Target, a DUF2283 domain-containing protein from Methanosphaera: MDKYDYDIDVDAFVLRKSEYNYAYSIDITSEIIIDVDDKKNLIGIEFLDASKVLNVNPEVLVRPKKIIAEIKSRNDGINLIMKFEFDNLIREIDTPISTMFNNNEALIVTE

Starting binder, a nanobody (VHH): QLQLVESGGGLVQAGGSLRLSCTASGRTRYMGWFRQGPGKEREFVALIRWSSGKAYYADSVKGRFTISRDNAKNTLYLQMNSLKSEDTAVYYCAAADTLYSLLGEADYWGKGTRVTVSS

This is the structural model for those sequences.
Amino acid sequence: MDKYDYDIDVDAFVLRKSEYNYAYSIDITSEIIIDVDDKKNLIGIEFLDASKVLNVNPEVLVRPKKIIAEIKSRNDGINLIMKFEFDNLIREIDTPISTMFNNNEALIVTE
Amino acid sequence: QLQLVESGGGLVQAGGSLRLSCTASGRTRYMGWFRQGPGKEREFVALIRWSSGKAYYADSVKGRFTISRDNAKNTLYLQMNSLKSEDTAVYYCAAADTLYSLLGEADYWGKGTRVTVSS
Repeated sequence: MDKYDYDIDVDAFVLRKSEYNYAYSIDITSEIIIDVDDKKNLIGIEFLDASKVLNVNPEVLVRPKKIIAEIKSRNDGINLIMKFEFDNLIREIDTPISTMFNNNEALIVTE
Repeated sequence: QLQLVESGGGLVQAGGSLRLSCTASGRTRYMGWFRQGPGKEREFVALIRWSSGKAYYADSVKGRFTISRDNAKNTLYLQMNSLKSEDTAVYYCAAADTLYSLLGEADYWGKGTRVTVSS
């Protein structure tokens, strides 16, 4: 089961696979960092300034209903897609990336 | 095998200031300060994302403490102003390549430097 942990003092969360064989991180934006293993599989996401980037109150980030993060290939490039489900609202991130990945398995967290 | 060496701890009167230093033998993406007061659990104080220098603080120290770094010296600093008796603790430098590791079970720790704030 993939893991989610939000630190309200930092206003940052981490999303990681249950098997976390960390090799290195890649900065996608100033606020979004992905963790990869030695085979370039997506195994984690670090999200800074999270309440501001997602335009939500920090309390909303304590208890998300569902988070999905995946790498998606498109005609115009490769993107990191994230969907956050909260009680009464949804947020989405769709950010281009320049790094090829070997595995497109999603990170999925439900509470 | 990253080594972290803290210095700058000591005895100071309430309202005073101290500057802690932590010299690292290598580089990680995140570094931070934690502290453990008498009879208390270790708690987060501040962290910095090394590449940008962006800093994050526990509510209890906001406005009083400043974390910073010196790229050339591989050194992390903690400027502590307006010190209170409740700031008395052993202060630990910590380092990690992921945020999860730094905030939980950090990869590398210094041996700590003691700060005592007297009234």

The site lies mostly on the target's strands and adjoining loops. It offers nonpolar surface at V10, V14, I33 and L48, aromatic rings at Y20 and Y22, and acidic groups at D27, E31 and E46. The nanobody meets it with all three complementarity-determining regions (CDRs) and some framework residues. Numbering is sequential along each chain rather than by an antibody scheme.

All structures and binding effects here are computed estimates that would need testing by experiment. Each candidate makes one or more swaps in the parent sequence, meaning the best design so far, and is compared with it.

## Candidate 1: L99F

Binder L99, in CDR3, rests against target V14, E46 and L48, and its backbone hydrogen-bonds to E46. With L99F, the binder is predicted to hold the target less firmly. The candidate cannot be placed reliably on the target, so its contacts are unknown. Phenylalanine is still hydrophobic, but its rigid ring may not fit where leucine does.

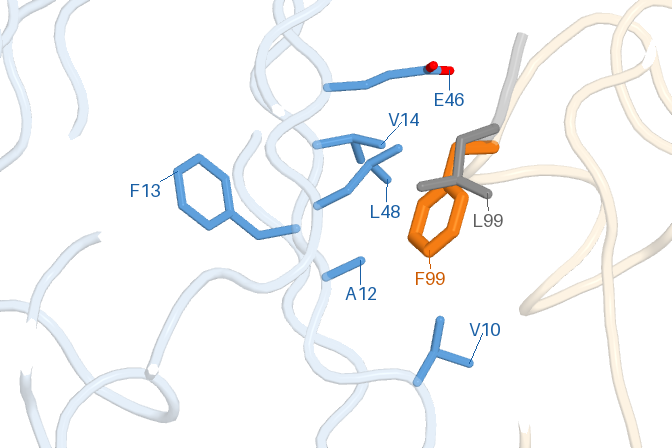
L99F, with the old side chain in gray, the new one in orange and target residues, including V14, E46 and L48, in blue. These views use one predicted model apiece and draw its polar contacts as dashes; the text goes by what most predictions agree on, which may be fewer bonds.

## Candidate 2: L99D

L99D puts an acid in place of the leucine touching target V14, E46 and L48. In the parent sequence, this swap seems unfavorable to predicted binding. No dependable binding geometry emerges. A carboxylate would probably be costly to bury against nonpolar residues, especially beside the target's negative E46.

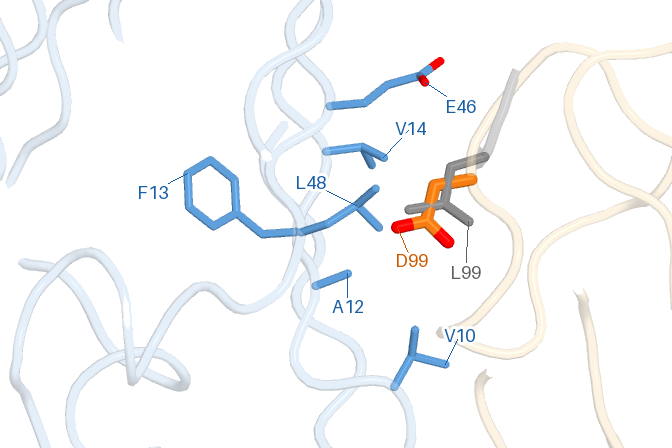
L99D, overlaid on the parent's pose, with target V14, E46 and L48.

## Candidate 3: T98Y/Y100D

T98Y/Y100D changes both neighbors of binder L99: T98 lies against target Y20 and Y22, and Y100 against target V14 and R16. The computed consequence is that binding worsens. The modelled complex is uncertain. Added bulk at 98 or lost packing at 100 could be responsible, and this pair alone cannot separate them.

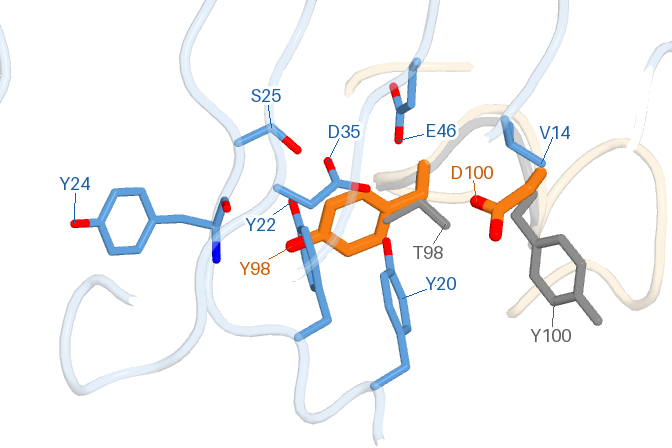
T98Y/Y100D, overlaid on the parent's pose, with target V14, Y20 and Y22.

## Candidate 4: T98M

T98M replaces the compact threonine beside target Y20 and Y22 with a long, flexible side chain. With it, the binder is expected to grip the target less firmly. Its placement is unresolved. Methionine often suits aromatic neighbors, but here its length may be hard to accommodate.

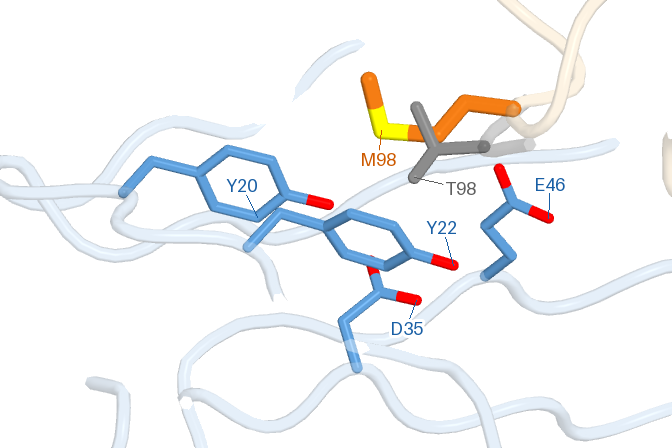
T98M with target Y20, Y22, D35 and E46.

## Candidate 5: T98N

T98N offers target Y20 and Y22 an amide close to threonine in size. This swap appears unfavorable to modelled binding. No trustworthy contacts can be read from the candidate. Size may not be the whole story, since asparagine also lacks threonine's methyl group and beta branch.

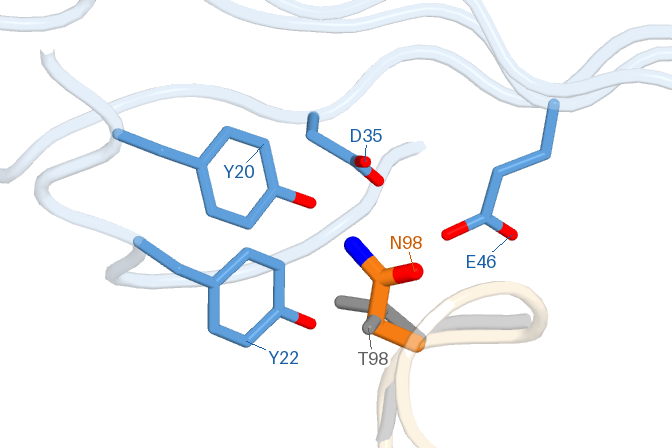
T98N, overlaid on the parent's pose, with target Y20 and Y22.

## Candidate 6: T98Y

T98Y, now on its own, puts a ring where threonine meets target Y20 and Y22. The predicted result is weaker binding. The binder has no well-defined position, perhaps because the ring crowds the target's tyrosines. This swap could therefore have contributed to the outcome of candidate 3.

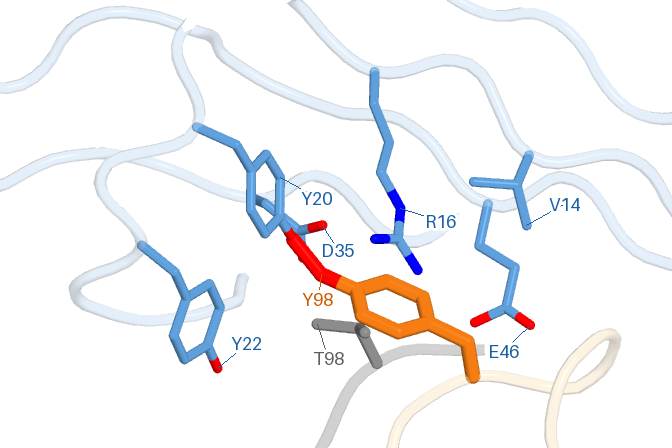
T98Y with target R16, Y20, Y22 and E46.

## Candidate 7: Y30A

Binder Y30, in CDR1, hydrogen-bonds to target E46, and Y30A cuts it back to a methyl group. With Y30A, the binder is predicted to hold on less firmly. How it would sit is unclear. Both the hydroxyl and most of the side chain's volume are gone, so the hydrogen bond cannot be singled out as the cause.

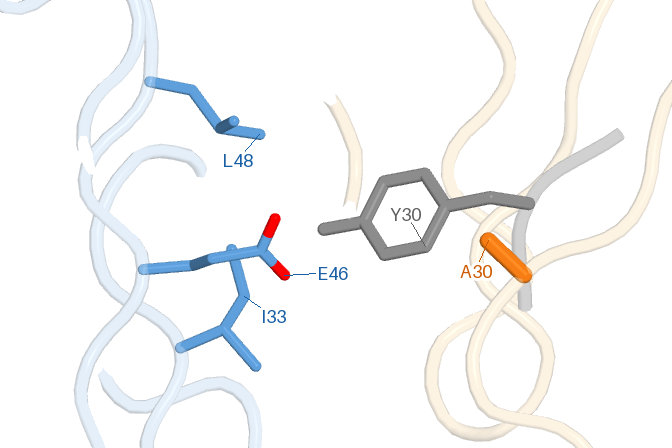
Y30A with target I33, E46 and L48.

## Candidate 8: Y30E

Y30E exchanges the same partner of target E46 for glutamate. In the parent sequence, it looks unfavorable to computed binding. There is no reliable complex to inspect, but repulsion between the two acids is a plausible reason.

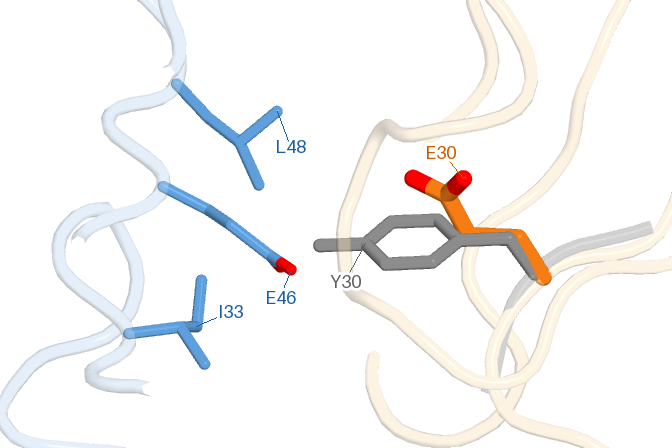
Y30E, overlaid on the parent's pose, with target I33, E46 and L48.

## Candidate 9: R29S/T98W

R29S/T98W shortens the CDR1 arginine that touches target S25 and forms a salt bridge with target D27, and enlarges the threonine beside target Y20 and Y22. As a consequence, predicted binding worsens. The arrangement of the two proteins is in doubt. Losing a positive charge near an acidic surface could hurt, as could the bulk of tryptophan.

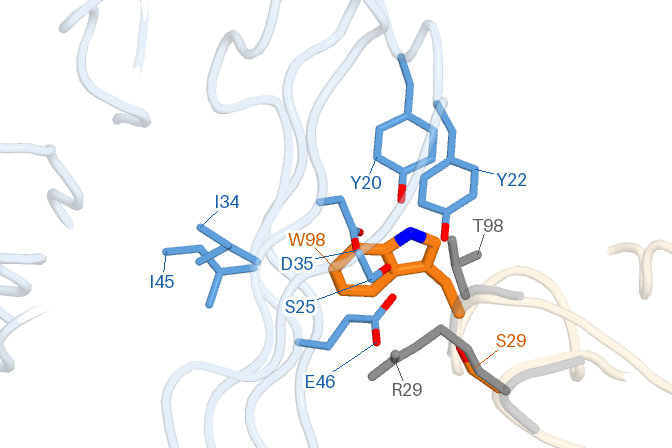
R29S/T98W, overlaid on the parent's pose, with target Y20, Y22 and S25.

## Candidate 10: S51A/L103V

Binder S51, in CDR2, only grazes target D27, while binder L103, in CDR3, leans on target D7 and V10. With S51A/L103V, the modelled hold on the target is weaker. The new contacts cannot be assigned. Valine may fall short of the surface leucine reaches, though neither swap is tested alone.

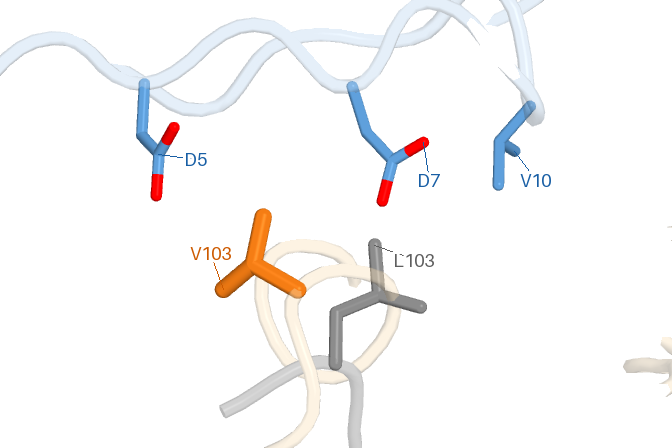
L103V, overlaid on the parent's pose, with target D5, D7 and V10.

## Candidate 11: D97K

D97K reverses the charge of a CDR3 residue lying against target Y22. It seems unfavorable to predicted binding. The candidate has no convincing placement, and the original contact does not explain why. An acidic target need not welcome positive charge everywhere.

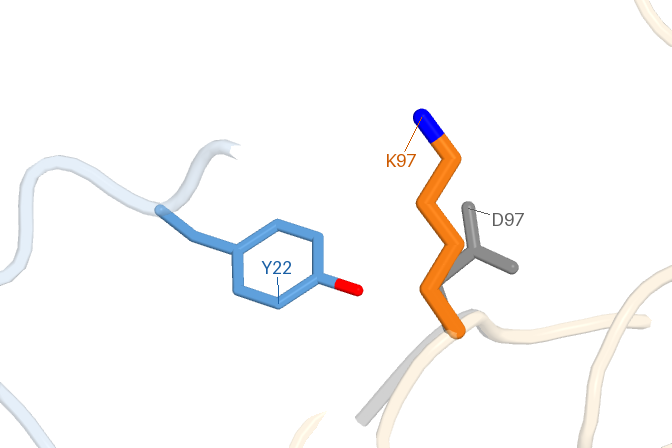
D97K with target Y22.

## Candidate 12: L99V

L99V shortens the leucine that meets target V14, E46 and L48. The computed effect is poorer binding. The geometry is again uncertain. Taken with the phenylalanine and aspartate results, this suggests that the position depends on leucine's reach and shape as well as its hydrophobicity.

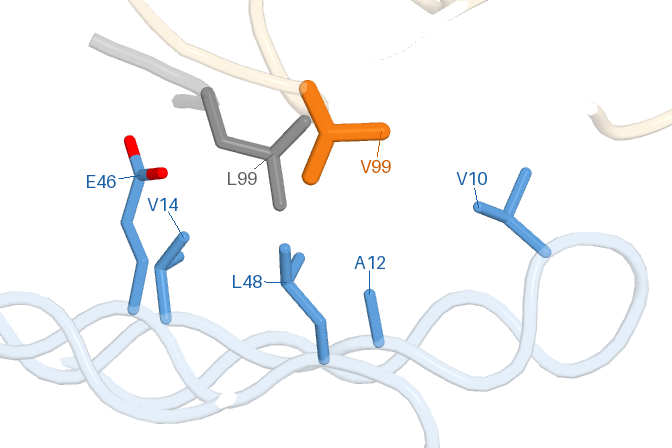
L99V with target V14, E46 and L48.

## Candidate 13: Y100E

Y100E replaces the ring lying on target V14 and R16 with an acid. With this swap, the binder is expected to hold the target less firmly. No clear binding mode is found. Glutamate could in principle pair with the arginine, but covering nonpolar surface probably matters more.

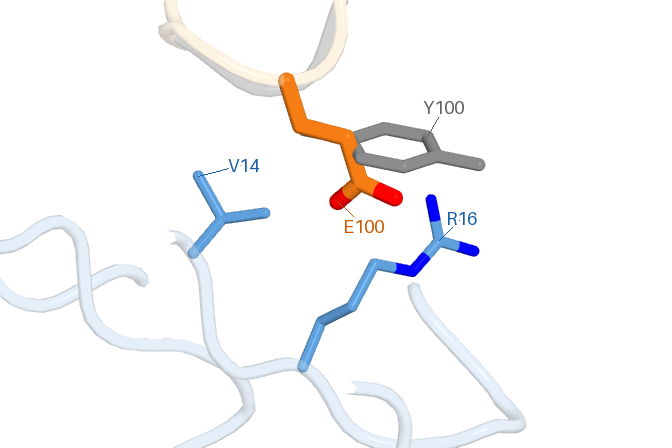
Y100E, overlaid on the parent's pose, with target V14 and R16.

## Candidate 14: Y100W/L103P

Y100W/L103P enlarges the ring on target V14 and R16 and substitutes proline for the leucine on target D7 and V10. The pair appears unfavorable to modelled binding. Its contacts remain undetermined. Tryptophan may be too large, proline may distort CDR3, or both.

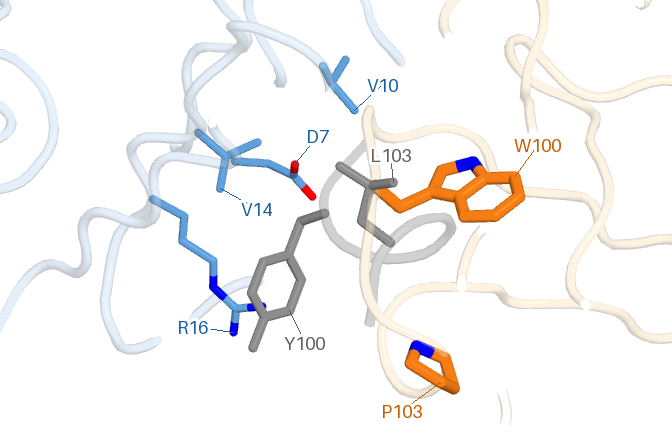
Y100W/L103P, overlaid on the parent's pose, with target D7, V10, V14 and R16.

## Candidate 15: R49K

R49K alters a CDR2 arginine that forms a salt bridge with target D27, hydrogen-bonds to the backbone of target S30 and touches target I33. The predicted consequence is that binding improves greatly, and this candidate becomes the parent sequence.

Lysine keeps the salt bridge and the I33 contact, though not the hydrogen bond. Elsewhere, binder Y30 now presses against target E46, and binder Y100 reaches target Y20. A slimmer cation may let the whole interface settle closer while preserving the charge pair.

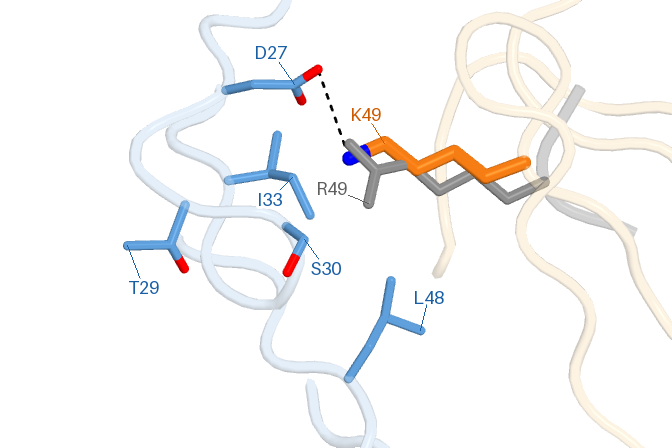
R49K with target D27, S30, I33 and L48.

## Candidate 16: Y100P

In the new parent sequence, binder Y100 touches target V14, R16 and Y20 and hydrogen-bonds to R16. With Y100P, the binder is predicted to hold the target far less firmly, so tyrosine stays. The complex can no longer be modelled with confidence. Proline offers little reach and restricts the backbone, which may also disturb binder L99 next door.

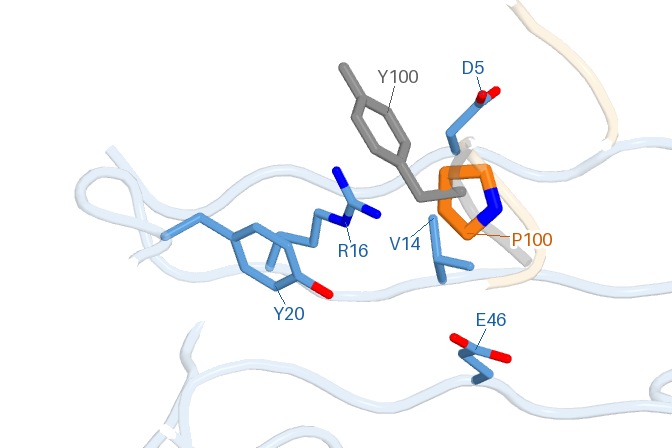
Y100P with target V14, R16 and Y20.

## Candidate 17: Y30F/Y100L

Y30F/Y100L replaces two binder tyrosines. Y30 touches and hydrogen-bonds to target E46, while Y100 covers target V14, R16 and Y20, with a hydrogen bond to R16. Together the swaps seem favorable to predicted binding, and both join K49 in the parent sequence.

Binder F30 only brushes target I33, E46 and L48. Binder L100 keeps the tyrosine's packing partners and adds target D5. Meanwhile, binder R29 moves its salt bridge from target D27 to E46, and binder D97 loses its packing against target Y22. Both tyrosine hydrogen bonds appear dispensable when nonpolar bulk remains, but neither swap can be credited alone.

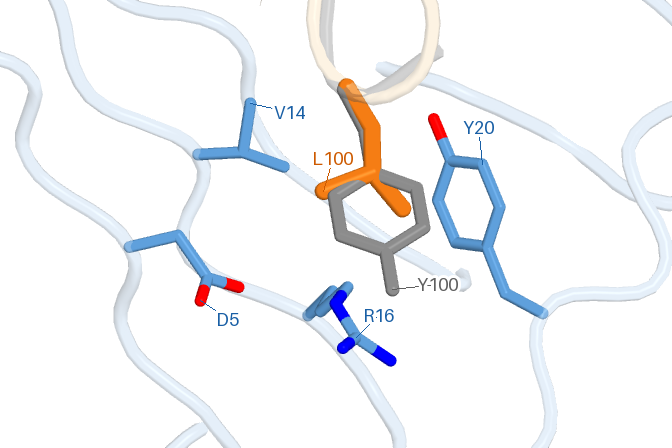
Y100L with target D5, V14, R16 and Y20.

## Candidate 18: F30I

F30I puts a branched aliphatic side chain in place of the ring that skims target I33, E46 and L48. With it, the binder is computed to hold the target more firmly, and the swap enters the parent sequence.

Binder I30 makes only faint contact with target E46, so the benefit is probably indirect. New hydrogen bonds link binder K49 to the backbone of target S30, binder Y56 to target E31, and the backbone of binder D97 to target Y22. Binder F44, K49 and L100 lose packing against target D9, I33 and D5, respectively. Isoleucine may let the loops seat better while supplying nonpolar bulk that alanine and glutamate lacked in an earlier parent sequence.

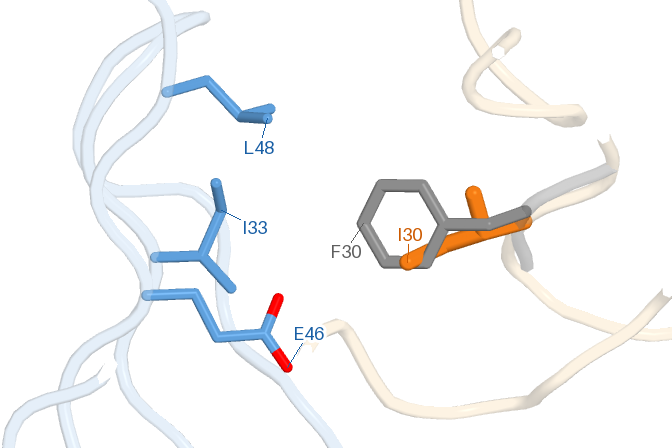
F30I with target I33, E46 and L48.

## Candidate 19: K49R

K49R restores arginine where lysine pairs with target D27, hydrogen-bonds to the backbone of target S30 and touches target L48. In this parent sequence, the swap appears strongly unfavorable to predicted binding, and lysine is kept.

Arginine retains those interactions and adds contact with target I33, but binder Y56 loses its hydrogen bond to target E31. These changes do not fully explain so large an effect. As candidate 15 also suggests, arginine's broader head may shift how the rest of the binder sits.

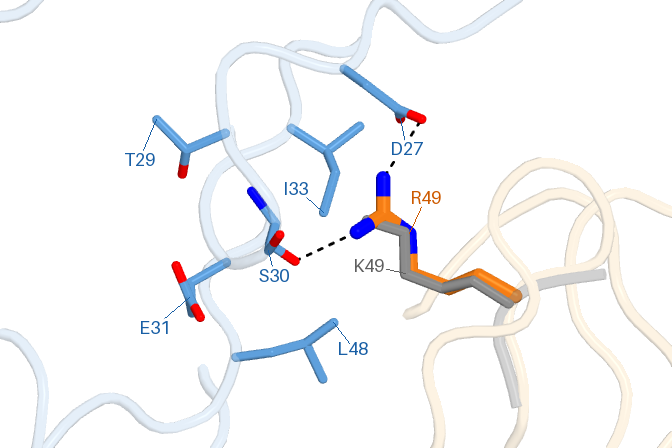
K49R with target D27, S30, E31, I33 and L48.

## What the target asks of a binder

The best design overall is candidate 18, which differs from the start by Y30I/R49K/Y100L. It is predicted to bind far better than the start, and its interface is modelled with confidence.

Its sequence: QLQLVESGGGLVQAGGSLRLSCTASGRTRIMGWFRQGPGKEREFVALIKWSSGKAYYADSVKGRFTISRDNAKNTLYLQMNSLKSEDTAVYYCAAADTLLSLLGEADYWGKGTRVTVSS

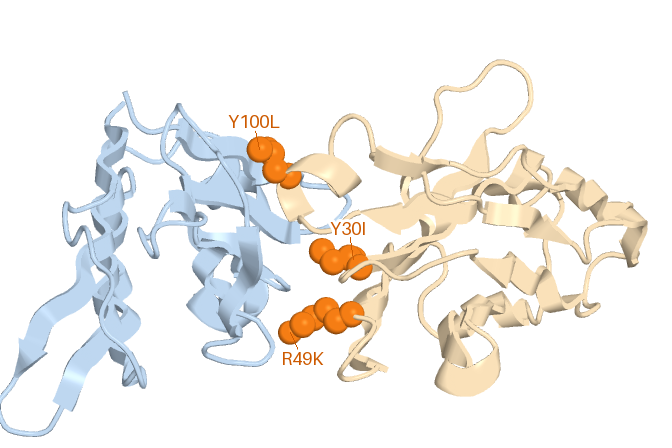
The final complex, with the target in pale blue, the binder in pale orange and the side chains changed by Y30I/R49K/Y100L as orange spheres.

The predictions favor a CDR3 that covers the target with leucines: L99 on target V14, E46 and L48, L100 on target V14, R16 and Y20, and L103 on target V10. The evidence is most direct for L99, since L100 arrives with another swap and L103 is changed only in pairs. Beside target Y20 and Y22, compact T98 outperforms every replacement tried, and aspartate is preferred to lysine at binder position 97.

Around this core, the predictions favor polar partners for the target's acids: binder K49 for D27, binder R29 for E46, and binder K54 and Y56 for E31. Position 49 strongly prefers lysine to arginine despite their shared charge. Binder position 30 does best with isoleucine, a medium-sized nonpolar residue, even though it makes little direct contact.

In the binder, the predictions argue against acids at 30, 99 or 100, alanine at 30, arginine at 49, larger side chains at 98, a ring or a shorter branch at 99, and proline at 100.